The target was a type II toxin-antitoxin system RelE/ParE family toxin from Enterobacterales.

Target sequence: MFELLYHPEAAEEVEDLPGALRGKMARLLDQLEQRGNGLRYPLTRPVRDSLFELRASGSDIARTLFVFQKGKRIYILRCFVKKGDKTPPPEIELALKRLEDMTHG

Starting antibody Fv, with each chain numbered sequentially: VH: QVQLVQSGAEVKKPGASVKVSCKASGYTFRFSSINWVRQAPGQGLEWMGWIIVIFDNADYAQKVQGRVTMTADTSTSTAYMDLRSLRSDDTAVYYCARMFGVEHEAALDVWGQGTTVTVSS VL: DIVMTQTPLSLSVTPGQPASISCKSSQSLLYDEGDTSLYWYLQKPGQPPQLLIYEASNRVSGVPDRFSGSGSGTDFTLKISRVEAEDVGIYYCMQLENIPITFGQGTKVEIK

All structures and binding effects here were computed, not measured.

The predicted consequence of light N98W was preserved binding. In CDR-L3, the asparagine had only grazed target Arg40 and Tyr41, while tryptophan rested against Tyr41. The added aromatic contact brought no clear benefit, so the starting design remained the parent, the best design so far and the base for further changes.

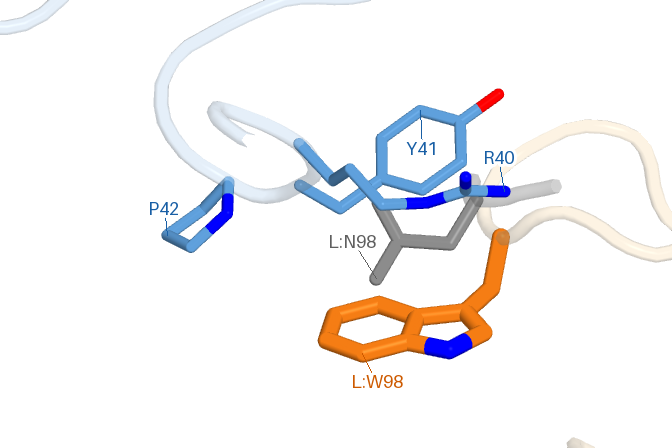
Light N98W beside target Arg40, Tyr41 and Pro42, with the old side chain gray, the new one orange and target residues blue. Dashes in these pictures mark polar contacts in a single prediction; the discussion ignores those that don't recur across predictions.

Heavy T28D/R30K/S33I was likely a major setback. In CDR-H1, Arg30 had formed a salt bridge with target Glu100, hydrogen-bonded to Thr103 and touched His104. Heavy Ser33 had skimmed target Asp49 and Ser50, and heavy Thr28 had no steady partner. The design had no reliable bound structure, and no single change could be blamed.

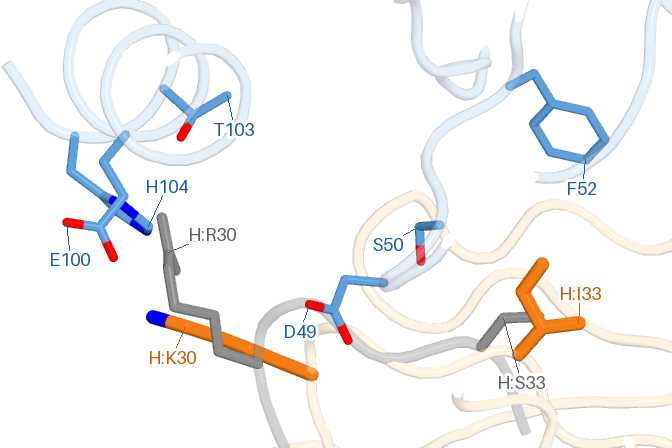
Heavy R30K/S33I near target Asp49, Ser50, Glu100, Thr103 and His104.

Predicted affinity for heavy A106G was severely compromised. This CDR-H3 alanine had nestled against target Pro46 and Val47, sharing a backbone hydrogen bond with Val47. Glycine removes the methyl group and loosens the backbone, and either could explain why no convincing complex emerged.

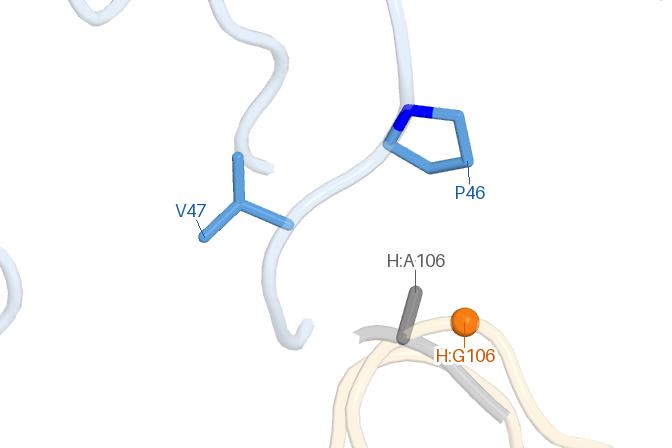
Heavy A106G overlaid on the parent's pose, with target Pro46 and Val47.

With heavy D56Y in place, modelled binding fell sharply. The CDR-H2 aspartate had held target Lys70 through a salt bridge and a backbone hydrogen bond. The design could not be placed with confidence, leaving open whether the cause was lost charge or a bulky ring that did not suit the loop.

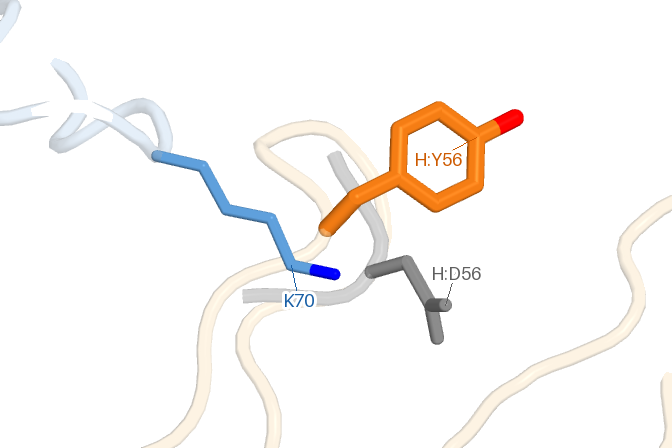
Heavy D56Y overlaid on the parent's pose, beside target Lys70.

Heavy A106F greatly weakened predicted binding. A large ring replaced the methyl group next to target Pro46 and Val47, and no dependable pose remained. Together with the glycine result, this suggested a snug site with room for only a small side chain.

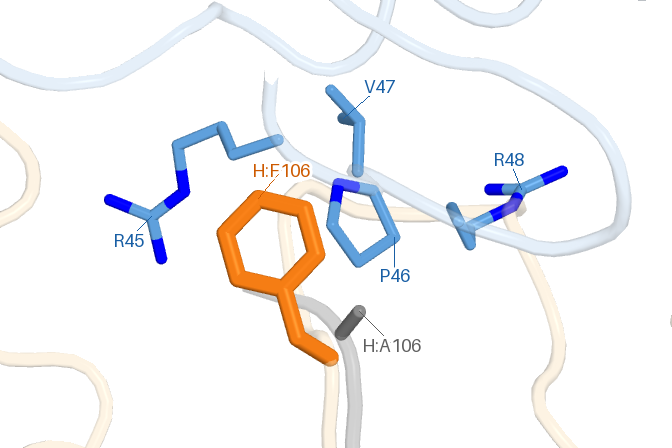
Heavy A106F superimposed on the parent's pose, along target Arg45 to Arg48.

Heavy R30H/S32L/N57S was likely a large step backward. Besides replacing the arginine paired with target Glu100, it enlarged a serine near target Asp49 and Ser50. It also shortened heavy Asn57 in CDR-H2, which had hydrogen-bonded to the target's Phe68 backbone and leaned on Lys70. The new geometry was uncertain, and the three effects could not be separated.

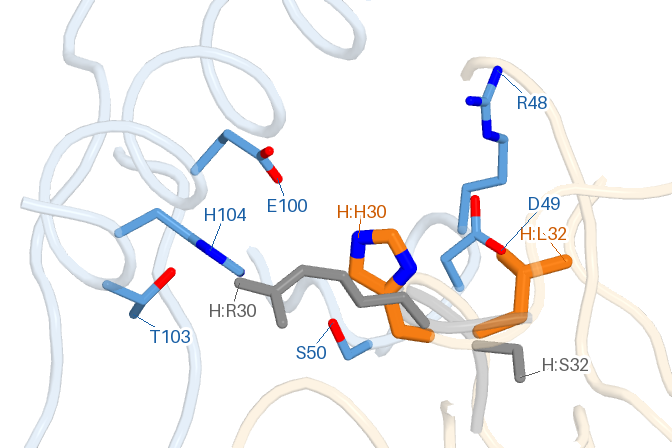
Heavy R30H/S32L on the parent's pose, near target Asp49, Ser50, Glu100 and Thr103.

Computed affinity for heavy F31T was improved. The CDR-H1 phenylalanine had contacted target Asp49, Leu96, Leu99 and Glu100. Threonine kept the last two, along with both backbone hydrogen bonds to target Ser50. Meanwhile, heavy Ser33 gained a hydrogen bond to the target's Asp49 backbone, and heavy Ile52 and Met99 reached target Val67 and Pro46, respectively. The smaller residue may have let neighboring loops settle closer. This design became the parent.

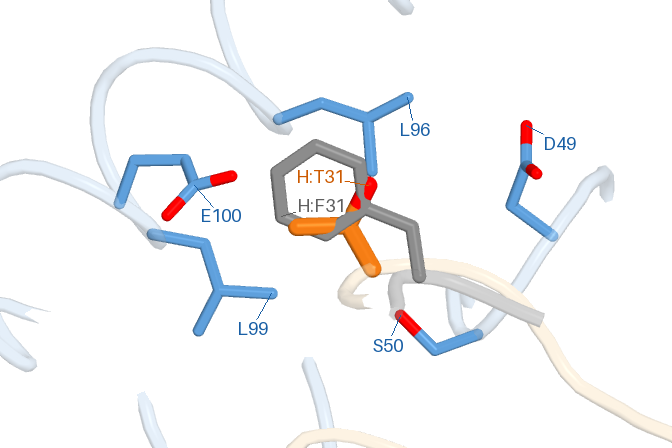
Heavy F31T among target Asp49, Ser50, Leu96, Leu99 and Glu100.

With heavy F55G, predicted binding dropped steeply. This CDR-H2 ring had spanned the target's strand residues Val67, Phe68, Gln69 and Tyr75 and its helix residues Leu99 and Thr103. Glycine cannot cover that largely hydrophobic patch, which probably explains the lack of a credible pose.

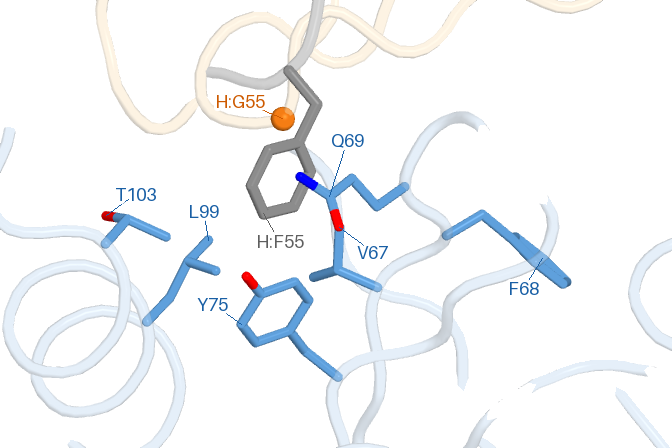
Heavy F55G on the parent's pose, with target Val67, Phe68, Gln69, Tyr75, Leu99 and Thr103.

The expected consequence of heavy S32H was much weaker binding. Serine had made only glancing contact with target Asp49 and Ser50, so lost contacts hardly explained it. Histidine may have crowded CDR-H1, though there was no trustworthy structure to show this.

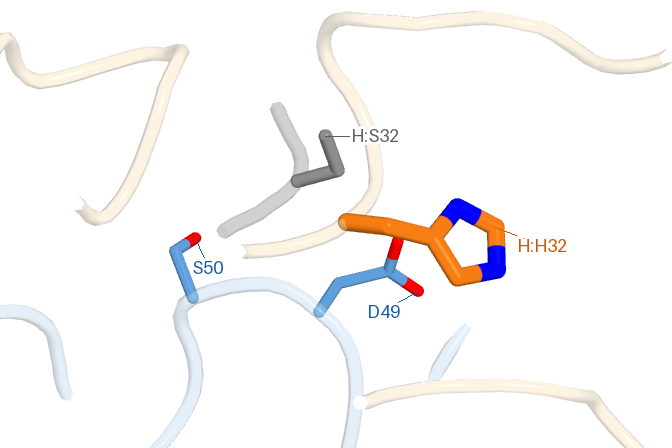
Heavy S32H overlaid on the parent's pose, by target Asp49 and Ser50.

Heavy F55H/A106Q with light Y31L was likely a severe setback. It made the CDR-H2 ring more polar, enlarged the alanine beside target Val47, and removed a CDR-L1 tyrosine that had lain against target Pro42 and Arg55. No clear binding mode emerged. Both heavy positions had already proved sensitive, making them plausible suspects.

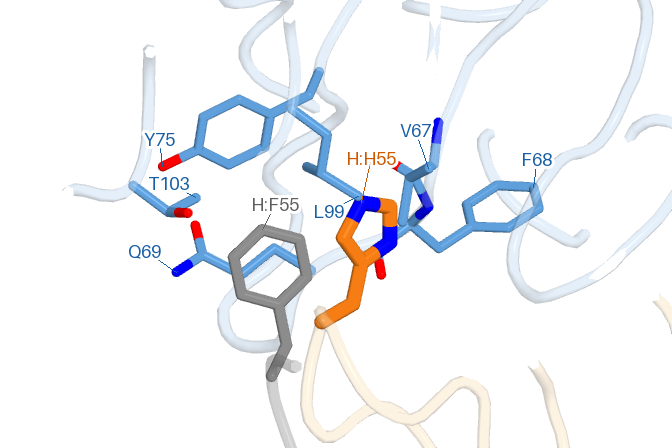
Heavy F55H on the parent's pose, among target Val67, Phe68, Gln69, Tyr75, Leu99 and Thr103.

For heavy S32T/E105R with light D35G, predicted affinity was compromised. Heavy Thr32 gained a hydrogen bond to target Asp49. In CDR-H3, arginine traded the glutamate's salt bridge with target Arg45 for one with Asp85, but sat near the target's like-charged Lys86. In CDR-L1, glycine gave up salt bridges to target Arg45, Arg63, Lys82 and Lys86. Removing two acids from such a basic surface probably outweighed the gains.

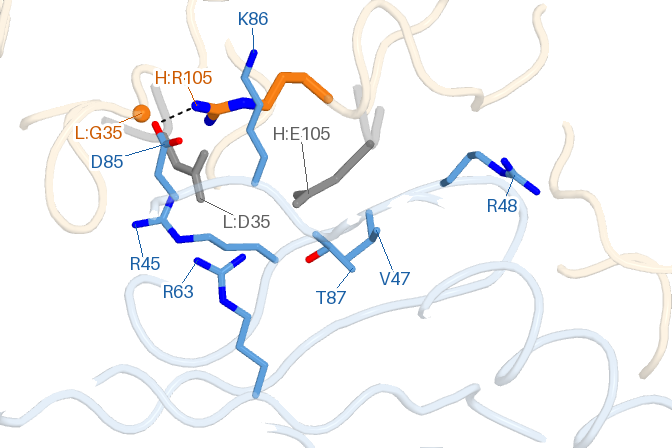
Heavy E105R and light D35G near target Arg45, Arg63, Asp85 and Lys86.

With heavy I52L in place, computed binding fell a long way. Isoleucine in CDR-H2 had touched target Ser50 and Val67, whereas leucine touched Ser50 and Phe52. Heavy Ser32 gained a backbone hydrogen bond to target Ser50, but the light chain lost interactions with target Tyr41, Pro42 and Arg45. Moving one side-chain branch may have shifted how the whole antibody sat.

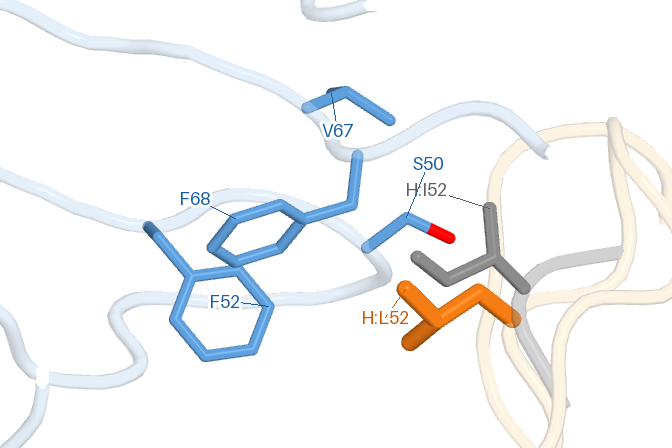
Heavy I52L with target Ser50, Phe52, Val67 and Phe68.

Heavy R30Y/M99I with light Y31L roughly preserved predicted binding. Heavy Tyr30 replaced the arginine's bonds to target Glu100 and Thr103 with packing against Glu100 and a hydrogen bond to the Gly105 backbone. Heavy Ile99 kept the backbone bond to target Asp49 but lost contact with Pro46. Light Leu31 met target Tyr41 and Arg45 instead of Pro42 and Arg55. Gains and losses apparently balanced, and the parent stayed.

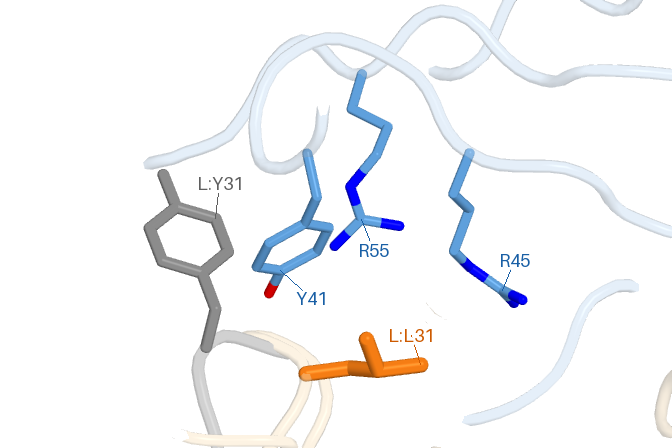
Light Y31L with the parent laid onto the new pose, near target Tyr41, Arg45 and Arg55.

Light E33D was likely an improvement. The CDR-L1 glutamate had only brushed target Ile61, Lys82 and Asp85, while aspartate formed salt bridges with target Arg55, Arg63 and Lys82. Light Glu55 also paired with target Arg45, although CDR-H3 lost some packing. Since the charge was unchanged, the shorter side chain probably positioned it better within the basic cluster. This design became the parent, retaining heavy F31T.

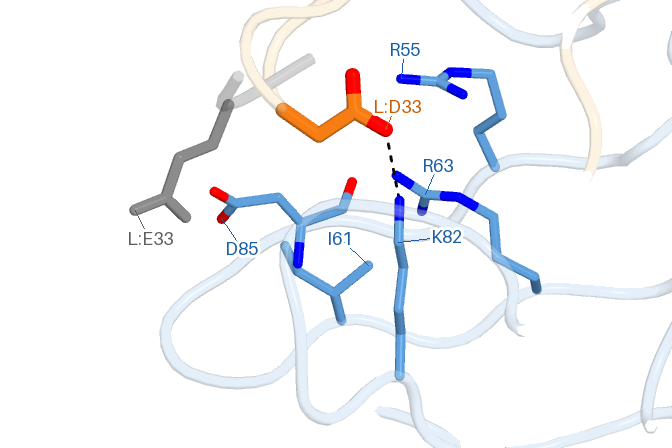
Light E33D among target Arg55, Ile61, Arg63, Lys82 and Asp85.

Modelled affinity for heavy W50Y/I54L with light I99M was reduced. The heavy positions kept their partners: target Phe52 for the aromatic residue, and Leu99 and Thr103 for the aliphatic one. Light Met99 retained a backbone hydrogen bond to target Arg40 and added contact with Pro46. However, heavy Phe55 lost target Phe68, and light Glu55 lost target Arg45. A subtly poorer fit was plausible, but could not be pinned on one change.

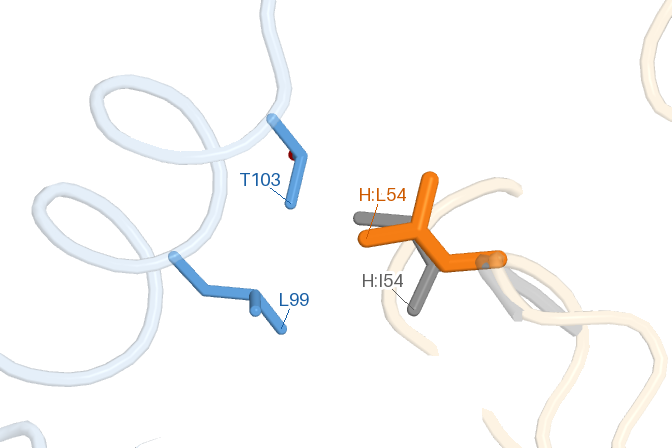
Heavy I54L beside target Leu99 and Thr103.

With light S37E in place, predicted binding fell. The CDR-L1 serine had scarcely reached target Arg45, and glutamate formed a salt bridge with it. Yet light Glu55 lost its own bridge to that arginine, and light Asn98 lost contact with target Arg40. The extra acid may simply have competed for a partner that was already engaged.

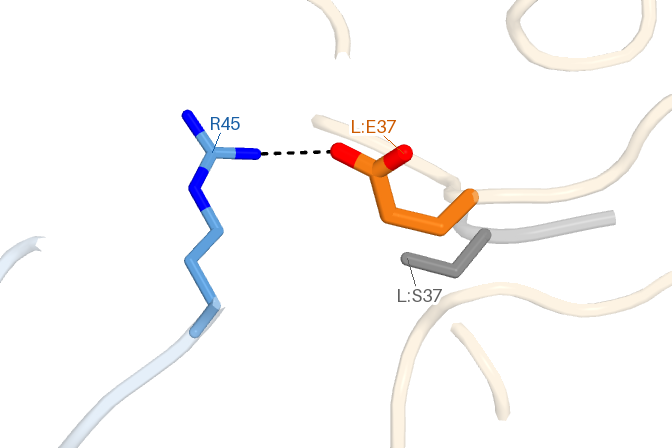
Light S37E beside target Arg45.

The computed consequence of heavy N57S/A106D with light S28D was far weaker binding. Heavy Asn57 had bonded to the target's Phe68 backbone, heavy Ala106 had rested on target Val47, and light Ser28 had grazed target Tyr41. No reliable complex resulted. A larger, charged residue in the alanine's place was a reasonable suspect, though it was not tested alone.

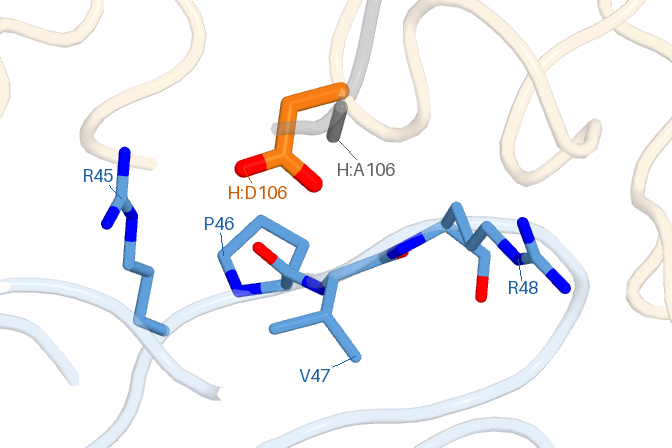
Heavy A106D superimposed on the parent's pose, along target Arg45 to Arg48.

Heavy D56G/F100G with light E97A was likely a step forward. The glycines largely gave up a backbone hydrogen bond to target Lys70 and packing against target Arg48, respectively. In CDR-L3, alanine kept the glutamate's contact with target Tyr41. Elsewhere, heavy Asn57 reached target Gln69, and light Ser28 gained hydrogen bonds to target Tyr41. The loops may have settled better, but no one change could take the credit. Glycine's acceptance at heavy position 56 suggested that tyrosine's earlier problem was shape more than lost charge. All three changes were kept.

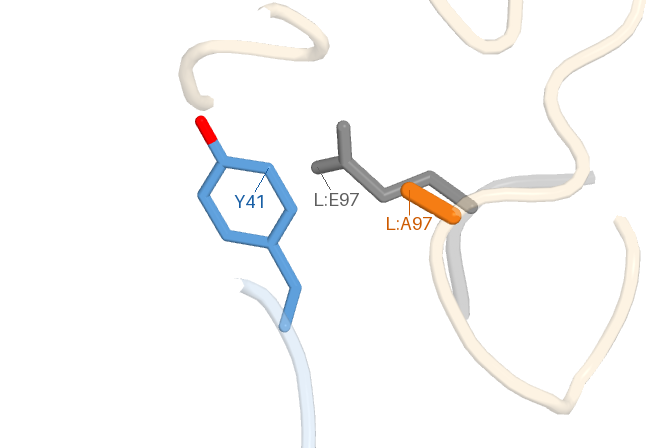
Light E97A beside target Tyr41.

That design was the best overall, combining heavy F31T/D56G/F100G with light E33D/E97A. It had a confidently modelled interface and was predicted to bind far better than the start.

Its sequence: VH: QVQLVQSGAEVKKPGASVKVSCKASGYTFRTSSINWVRQAPGQGLEWMGWIIVIFGNADYAQKVQGRVTMTADTSTSTAYMDLRSLRSDDTAVYYCARMGGVEHEAALDVWGQGTTVTVSS VL: DIVMTQTPLSLSVTPGQPASISCKSSQSLLYDDGDTSLYWYLQKPGQPPQLLIYEASNRVSGVPDRFSGSGSGTDFTLKISRVEAEDVGIYYCMQLANIPITFGQGTKVEIK

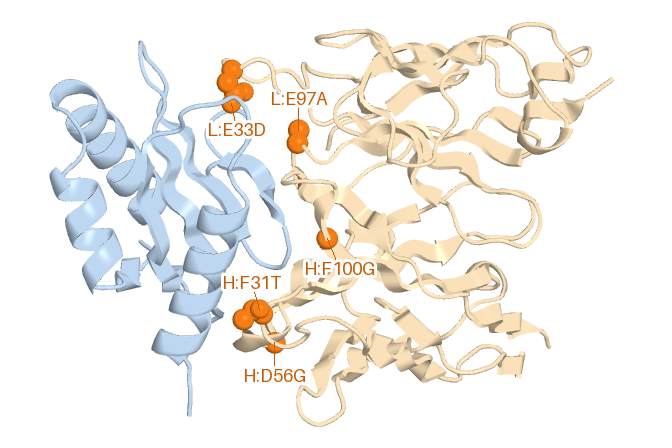
The final complex, with the target pale blue, the binder pale orange and side chains that differ from the start as orange spheres.

On the heavy chain, the predictions favored a precise fit: a large hydrophobic ring at Phe55 between the target's strands and helix, beta-branched Ile52 against target Ser50 and Val67, and small Ala106 against target Val47. Threonine suited position 31 better than phenylalanine, while heavy Ser33, Asn57 and Met99 supplied hydrogen bonds to the target's backbone.

On the light chain, they favored well-placed acids, with Asp33 facing target Arg55, Arg63 and Lys82, and light Asp35 and Glu55 joining heavy Glu105 around target Arg45. They argued against stripping acids from this patch or adding another at light position 37. They also disfavored bulky rings at heavy positions 32 and 56, leucine at heavy 52, losing the ring at heavy 55, and making heavy Ala106 either larger or smaller.